Side-chain swaps in a minibinder against a Bradyrhizobium proteic killer suppression protein

The starting design was an 83-residue minibinder, modelled with two helices lying against the proteic killer suppression protein of Bradyrhizobium. All structures and binding changes described here were computed predictions, not measurements.

Target sequence: MIRNFKGKFAEPILQGRRVPKGFPANLAKVARRKLIMVDAATFLEALNSPPGNRLEALRGDLAGKHSIRINDQWRVVFRWTDAGPEDVEMIDYH

Starting design: MSEGERERVRRDFIRNVLTKVKGIIARGESLIDEAEELKEKYRNDPEKYAEKLIEYTNEFIGAARIYIREIEELIEDFRRKMQ

Here is the predicted structure of the unmutated complex.
């Protein structure tokens, strides 16, 4: 289960609350599904499925984190730990 | 076990089970959306569409079986702790 969040978007969207300004409201339903998958996952590799997740290990300033796809522009980014996903946030990743 | 510990064990059990059930539902909803995308991608190749849908459905079945086993384990562990 998710240990903590970063940014303004992920926690309200997972909880089904009003979509914060700056996140596309039309993506909220898909984003919530992706966050639920991260919250439910027992192993990092479980997030390889479904294939549309496009699970990816990130590099550079985000080294040590992973992402799954919301659409071509937005991703859920997180650090996977033995205690669960940490620093879960949604990033505009054009 | 103290009353506070029993309450915490009960709360954690409920949250963990519902998280796994939500996980199954979210994966099923995503399968439906991805199947619609496959249908458009392979609209001129119905045999390839069916092949991909079987592949994605089998991945969903595999994931769901794992979550079901985890839920069964949570129920068993809860029964042991509370008895």
């Amino acid at each position: 289960m998710i240990r903590n969040f970063k940014g303004k978007f992920a926690e309200p969207i997972l909880q089904g609350r009003r979509v914060p300004k700056g996140f596309p409201a039309n993506l909220a339903k898909v984003a919530r599904r992706k966050l639920i998958m991260v919250d439910a996952a027992t192993f990092l590799e479980a997030l390889n499925s479904p294939p549309g997740n496009r699970l990816e290990a990130l590099r550079g300033d985000l080294a040590g984190k992973h992402s799954i796809r919301i659409n071509d522009q937005w991703r859920v980014v997180f650090r996977w730990t033995d205690a669960g996903p940490e620093d879960v946030e949604m990033i505009d990743y054009h | 076990m103290s009353e506070g510990e029993r309450e915490r064990v009960r709360r954690d059990f409920i949250r963990n089970v519902l998280t796994k059930v939500k996980g199954i539902i979210a994966r099923g909803e995503s399968l439906i959306d991805e199947a619609e995308e496959l249908k458009e991608k392979y609209r001129n190749d119905p045999e390839k569409y069916a092949e991909k849908l079987i592949e994605y459905t089998n991945e969903f079945i595999g994931a769901a079986r794992i979550y079901i086993r985890e839920i069964e384990e949570l129920i068993e562990d809860f029964r042991r702790k509370m008895q």

On the binder's first helix, Arg15 and Thr19 rested against target Met1, and Lys20 hydrogen-bonded to target Ala40 and Thr42. Further along, Ala26, Glu29 and Asp33 surrounded target Arg33, while Arg27 and Glu34 reached the target's stretch from Ala46 to Gly52. The second helix set Tyr56 and Glu59 against target Pro51, Tyr67 against Ala40 and Glu70 against Thr42. Each candidate was made from and compared with the parent, the best design so far, and its swaps were kept only if it ranked higher.

With K20M and E34N in place, the binder was predicted to bind far worse, and it could not be placed reliably on the target. Methionine could not replace the hydrogen bonds from Lys20 to the target's Ala40 backbone and Thr42, and asparagine may have been too short to reach target Gly52. Either swap could have been responsible.

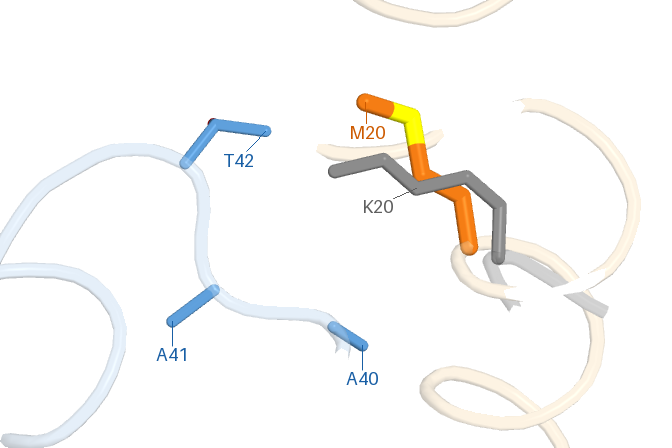
K20M beside target Ala40, Ala41 and Thr42, with the old side chain gray, the new one orange and target residues blue. The close-ups each come from a single predicted structure, whose polar contacts are dashed; only those that persist from model to model count as bonds in the text.

Modelled engagement of the target by the E29Q and E70Q candidate waned. Gln29 still lay against target Arg33 but, being neutral, formed no salt bridge. Gln70 kept the hydrogen bond to target Thr42, although binder Lys20 lost its own. Either loss may have contributed.

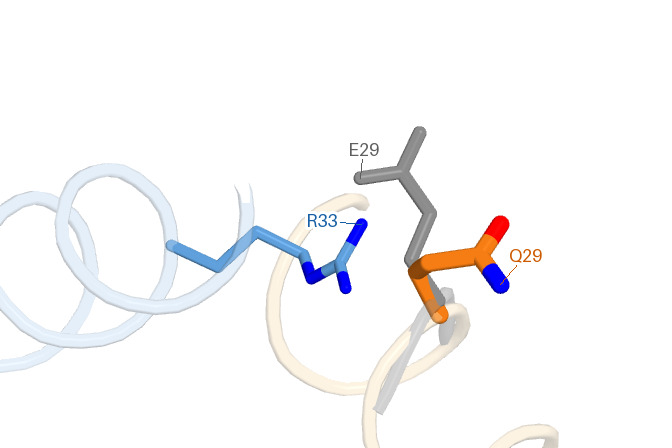
E29Q beside target Arg33.

For the candidate carrying D33E and E70L, predicted affinity declined steeply, leaving no dependable binding arrangement. Glutamate preserved the charge that Asp33 had offered target Arg33 but lengthened its reach, while leucine could not hydrogen-bond to target Thr42 as Glu70 had. The two effects could not be separated.

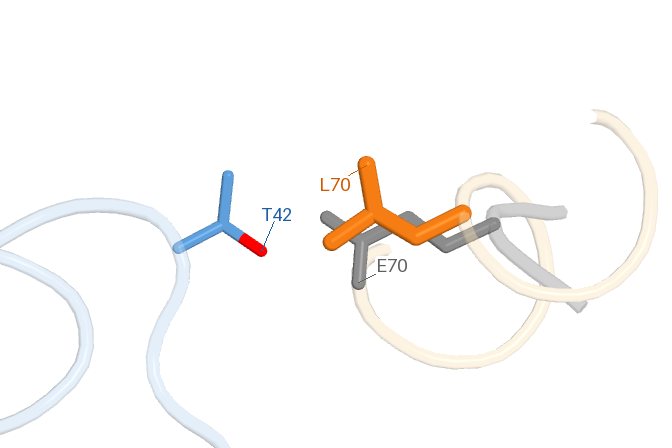
E70L near target Thr42, with the candidate laid onto the parent's pose.

The binder was next changed by S30K alone, and a severe impairment of predicted binding followed, with no settled placement. Ser30 had only grazed target Arg33, Met37 and Pro50. Lysine would bring a positive charge close to target Arg33 and Lys34, making repulsion a likely explanation.

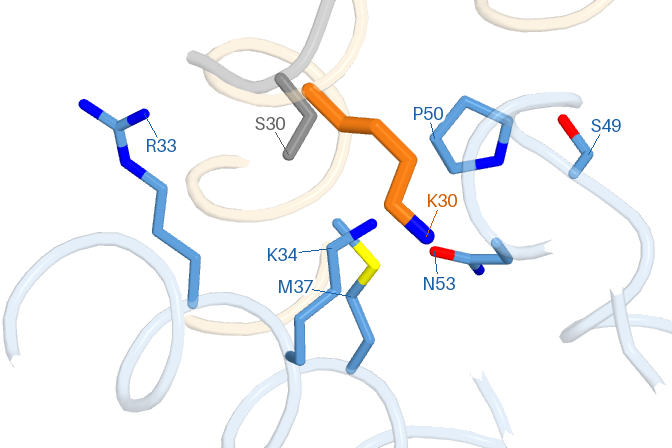
S30K, overlaid on the parent's pose, among target Arg33, Lys34, Met37, Ser49, Pro50 and Asn53.

Under D33N and E59L, computed affinity moved sharply downward, and the complex became uncertain. Asparagine resembled Asp33 in shape but lacked the charge for its salt bridge with target Arg33. That was a plausible cause, though replacing Glu59 with leucine beside target Pro51 may also have mattered.

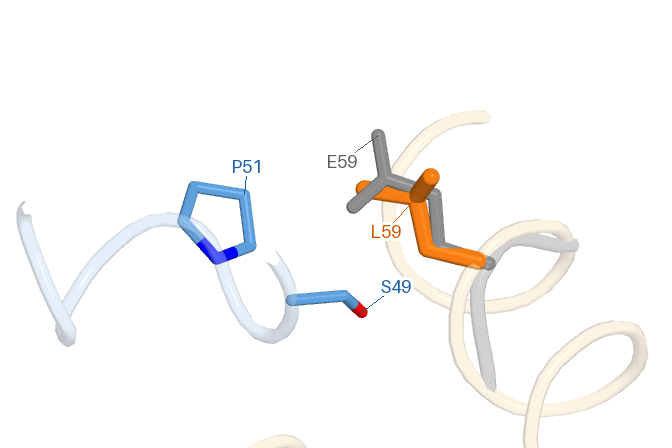
E59L near target Ser49 and Pro51, overlaid on the parent's pose.

Together, E29N and E59R greatly reduced predicted binding, and no trustworthy arrangement emerged. The short, neutral asparagine gave up the pairing of Glu29 with target Arg33, while arginine reversed the charge and added bulk beside target Pro51. Both swaps made the binder less acidic, which may have suited this partly basic surface poorly.

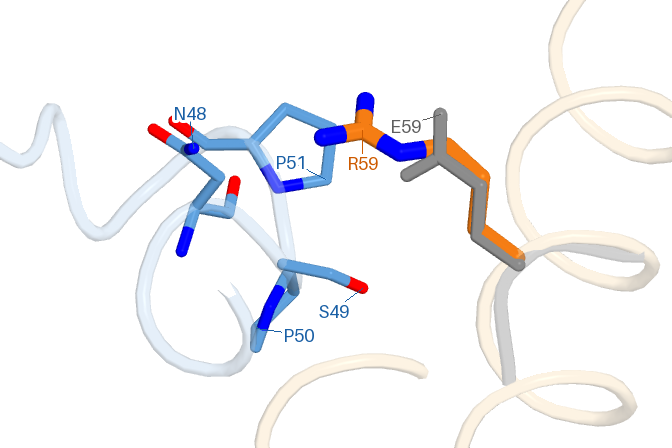
E59R, overlaid on the parent's pose, near target Asn48, Ser49, Pro50 and Pro51.

With K20Y and E34N, the binder was expected to bind much worse, and its position was again unresolved. A rigid aromatic ring was unlikely to reproduce the bonds of flexible Lys20 to target Ala40 and Thr42. Since this candidate shared Asn34 with the first, however, position 20 could not be blamed alone.

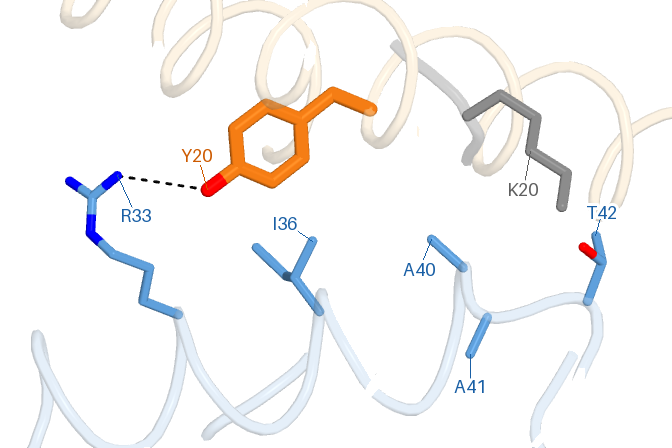
K20Y with target Arg33, Ile36, Ala40, Ala41 and Thr42.

Predicted engagement by the K20Q candidate weakened. Glutamine retained the hydrogen bond to the target's Ala40 backbone, but neither it nor binder Glu70 bonded to target Thr42 any longer. This single swap suggested that lysine's length or charge helped organize the polar contacts there.

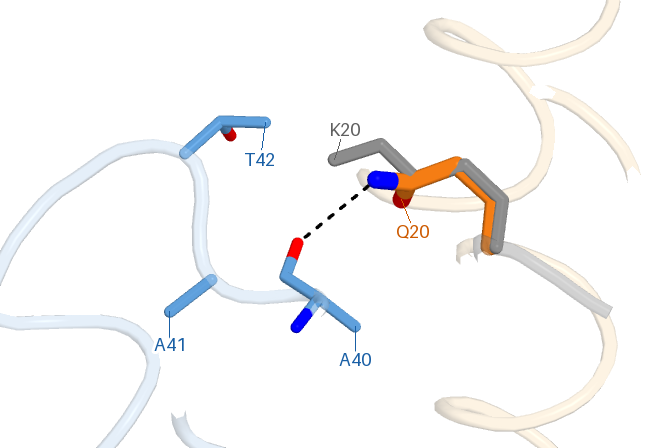
K20Q beside target Ala40, Ala41 and Thr42.

For the E34V candidate, computed affinity held roughly steady. Valine gave up the contact of Glu34 with target Pro50 and its hydrogen bond to the Gly52 backbone, while binder Glu59 gained a bond to target Ser49. The Glu34 contacts therefore seemed dispensable, or at least replaceable, and the parent remained unchanged.

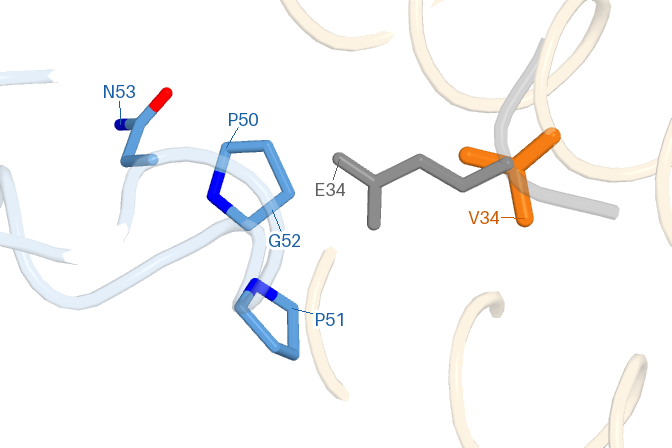
E34V near target Pro50, Pro51, Gly52 and Asn53.

The pair E29L and E70L brought a major impairment of predicted binding, with no reliable fit to the target. Leucine could supply neither the salt bridge of Glu29 to target Arg33 nor the hydrogen bond of Glu70 to target Thr42. Glutamines at the same positions had cost less, suggesting that polarity mattered at one or both.

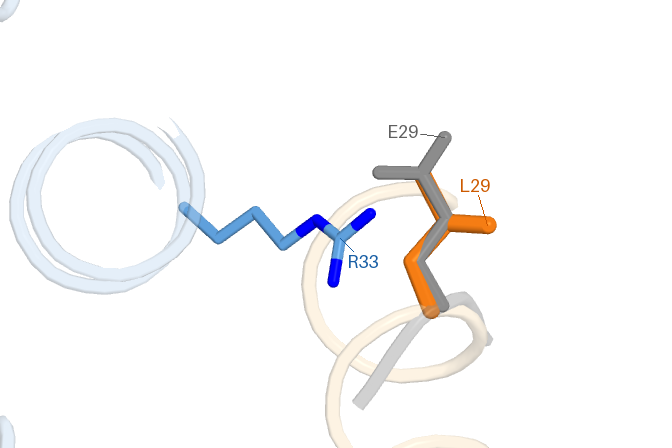
E29L beside target Arg33.

Under E29Y and Y67L, modelled affinity scarcely moved, and neither swap was kept. Tyr29 lay against target Arg33 without the former salt bridge, and Leu67 only brushed target Ala40, where Tyr67 had rested. The swaps might each have been neutral, or might have cancelled.

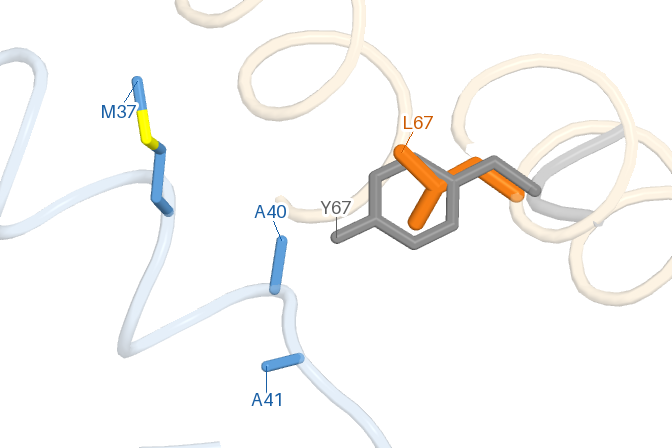
Y67L near target Met37, Ala40 and Ala41, in the candidate also carrying E29Y.

On its own, Y67L boosted predicted binding, and this candidate became the parent. Leucine made less contact with target Ala40 than tyrosine had, so the contacts did not explain the gain, though a smaller side chain may have let the helix settle more comfortably. By comparison, E29Y appeared to have offset this benefit in the preceding candidate.

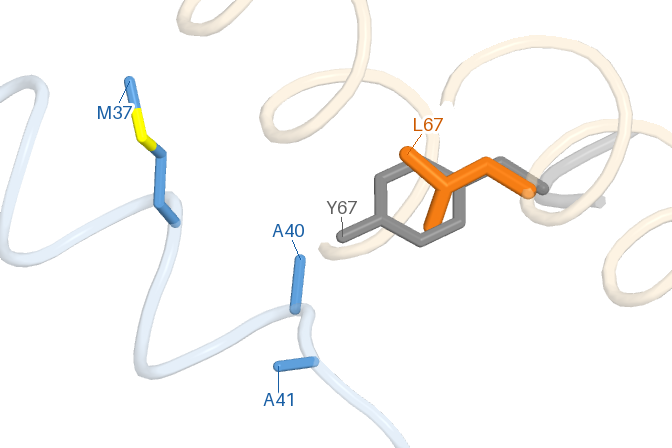
Y67L near target Met37, Ala40 and Ala41.

With A26G and D33L, the binder was predicted to bind far worse than its new parent and found no consistent placement. Glycine removed the methyl group nestled against target Arg33 and Ile36, and may have loosened the helix. Leucine simultaneously removed the salt bridge from binder Asp33, so both swaps withdrew support from the same target arginine.

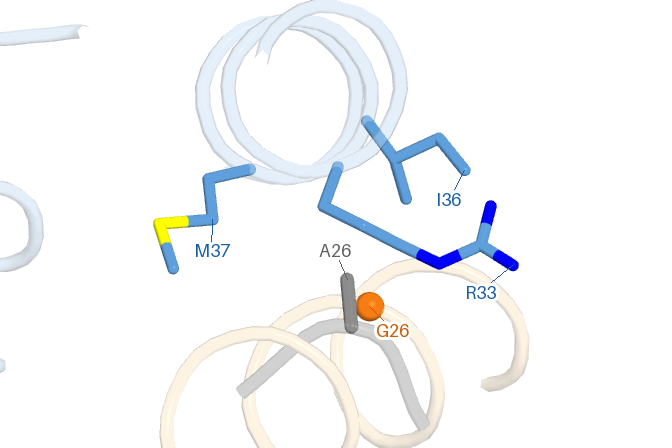
A26G beside target Arg33, Ile36 and Met37.

Modelled engagement by the R27H and A63I candidate intensified, and both swaps were carried forward. Like Arg27 in the parent, His27 touched target Met37 and bonded to the Ser49 backbone, but it lost the bond to the Ala46 backbone. Ile63 now reached target Ala46, whereas alanine had made no lasting contact. Binder Ala26 gained contact with target Met37, and binder Ser30 engaged target Arg33 and Pro50. Closer packing plausibly outweighed the loss of the Lys20 bond to target Thr42 and the Glu29 salt bridge, though neither swap could be credited alone.

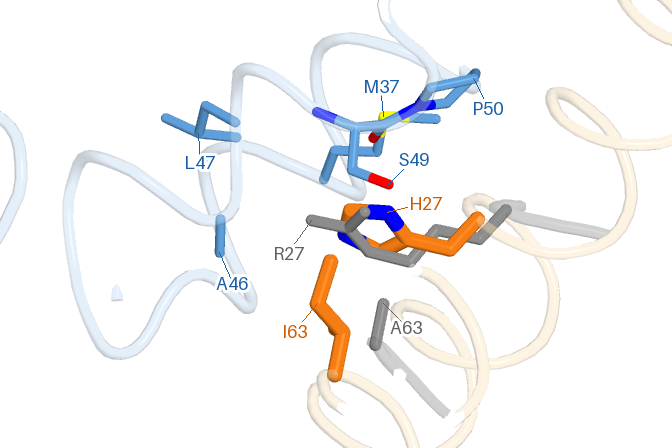
R27H and A63I with target Met37, Ala46, Leu47, Ser49 and Pro50.

For the candidate with S30E and L67H, predicted affinity improved, and it became the parent. Glu30 replaced serine's hydrogen bond with salt bridges to target Arg33 and Lys34, and lay along Lys34, Met37 and Pro50. His67 rested against target Ala40, which leucine had only skimmed. Binder His27 also engaged target Ser49 and Pro50 more fully, while Ala26 lost contact with Met37. Complementary charge and added packing were both possible sources of the gain.

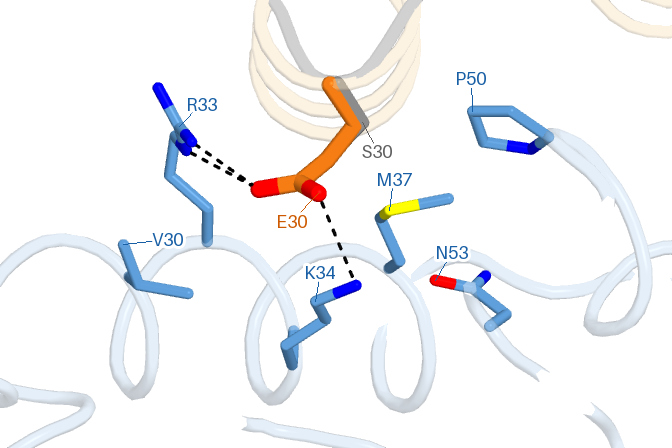
S30E among target Val30, Arg33, Lys34, Met37, Pro50 and Asn53.

The swap E30I had essentially no net effect on predicted binding and was not retained. Isoleucine lost the salt bridges but fitted against target Arg33, Lys34, Met37 and Pro50, while binder Glu29 recovered its pairing with Arg33. Position 30 evidently did not need to be acidic, perhaps because nonpolar contact and the neighbouring glutamate compensated.

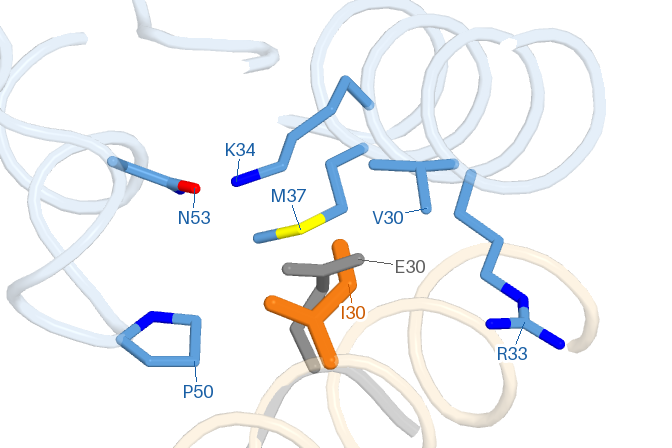
E30I among target Val30, Arg33, Lys34, Met37, Pro50 and Asn53.

The best design thus carried R27H, S30E, A63I and Y67H, the last reached by way of leucine. It was predicted to bind far better than the starting design, with a confidently modelled interface.

Final design: MSEGERERVRRDFIRNVLTKVKGIIAHGEELIDEAEELKEKYRNDPEKYAEKLIEYTNEFIGIARIHIREIEELIEDFRRKMQ

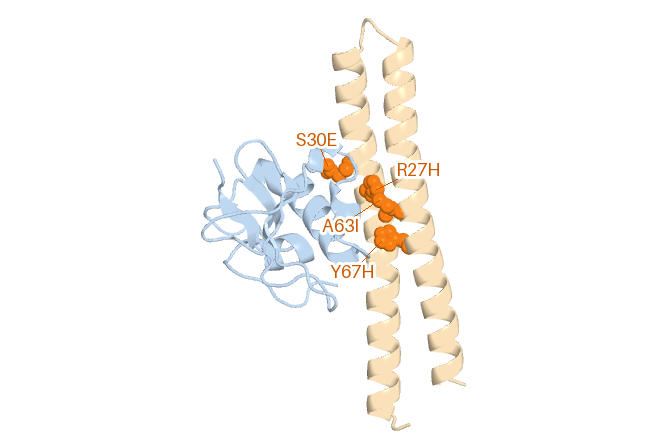
The final complex, with the target pale blue, the binder pale orange and side chains differing from the start shown as orange spheres.

Overall, the predictions favored acidic side chains around target Arg33 and Lys34, combined with close packing from Met37 to Pro50. Binder position 30 accepted glutamate or isoleucine, whereas lysine was strongly disfavored. Asp33 and the small Ala26 seemed worth preserving, although both were changed only alongside other swaps. Glutamate also seemed the safer choice at position 29, even though its salt bridge was absent from the final model. His27 against target Met37, Ser49 and Pro50 was favored together with hydrophobic Ile63 against target Ala46.

Near target Ala40 and Thr42, the predictions favored lysine at binder position 20, a hydrogen-bonding glutamate at 70, and a side chain smaller than tyrosine at 67, either leucine or, alongside Glu30, histidine. Position 34 tolerated valine, while the contacts of Arg15 and Thr19 with target Met1 persisted but went untested. The changes to avoid were added positive charge facing target Arg33 and Lys34, and paired swaps that replaced Lys20, Asp33 or Glu70 with side chains unable to maintain their polar contacts.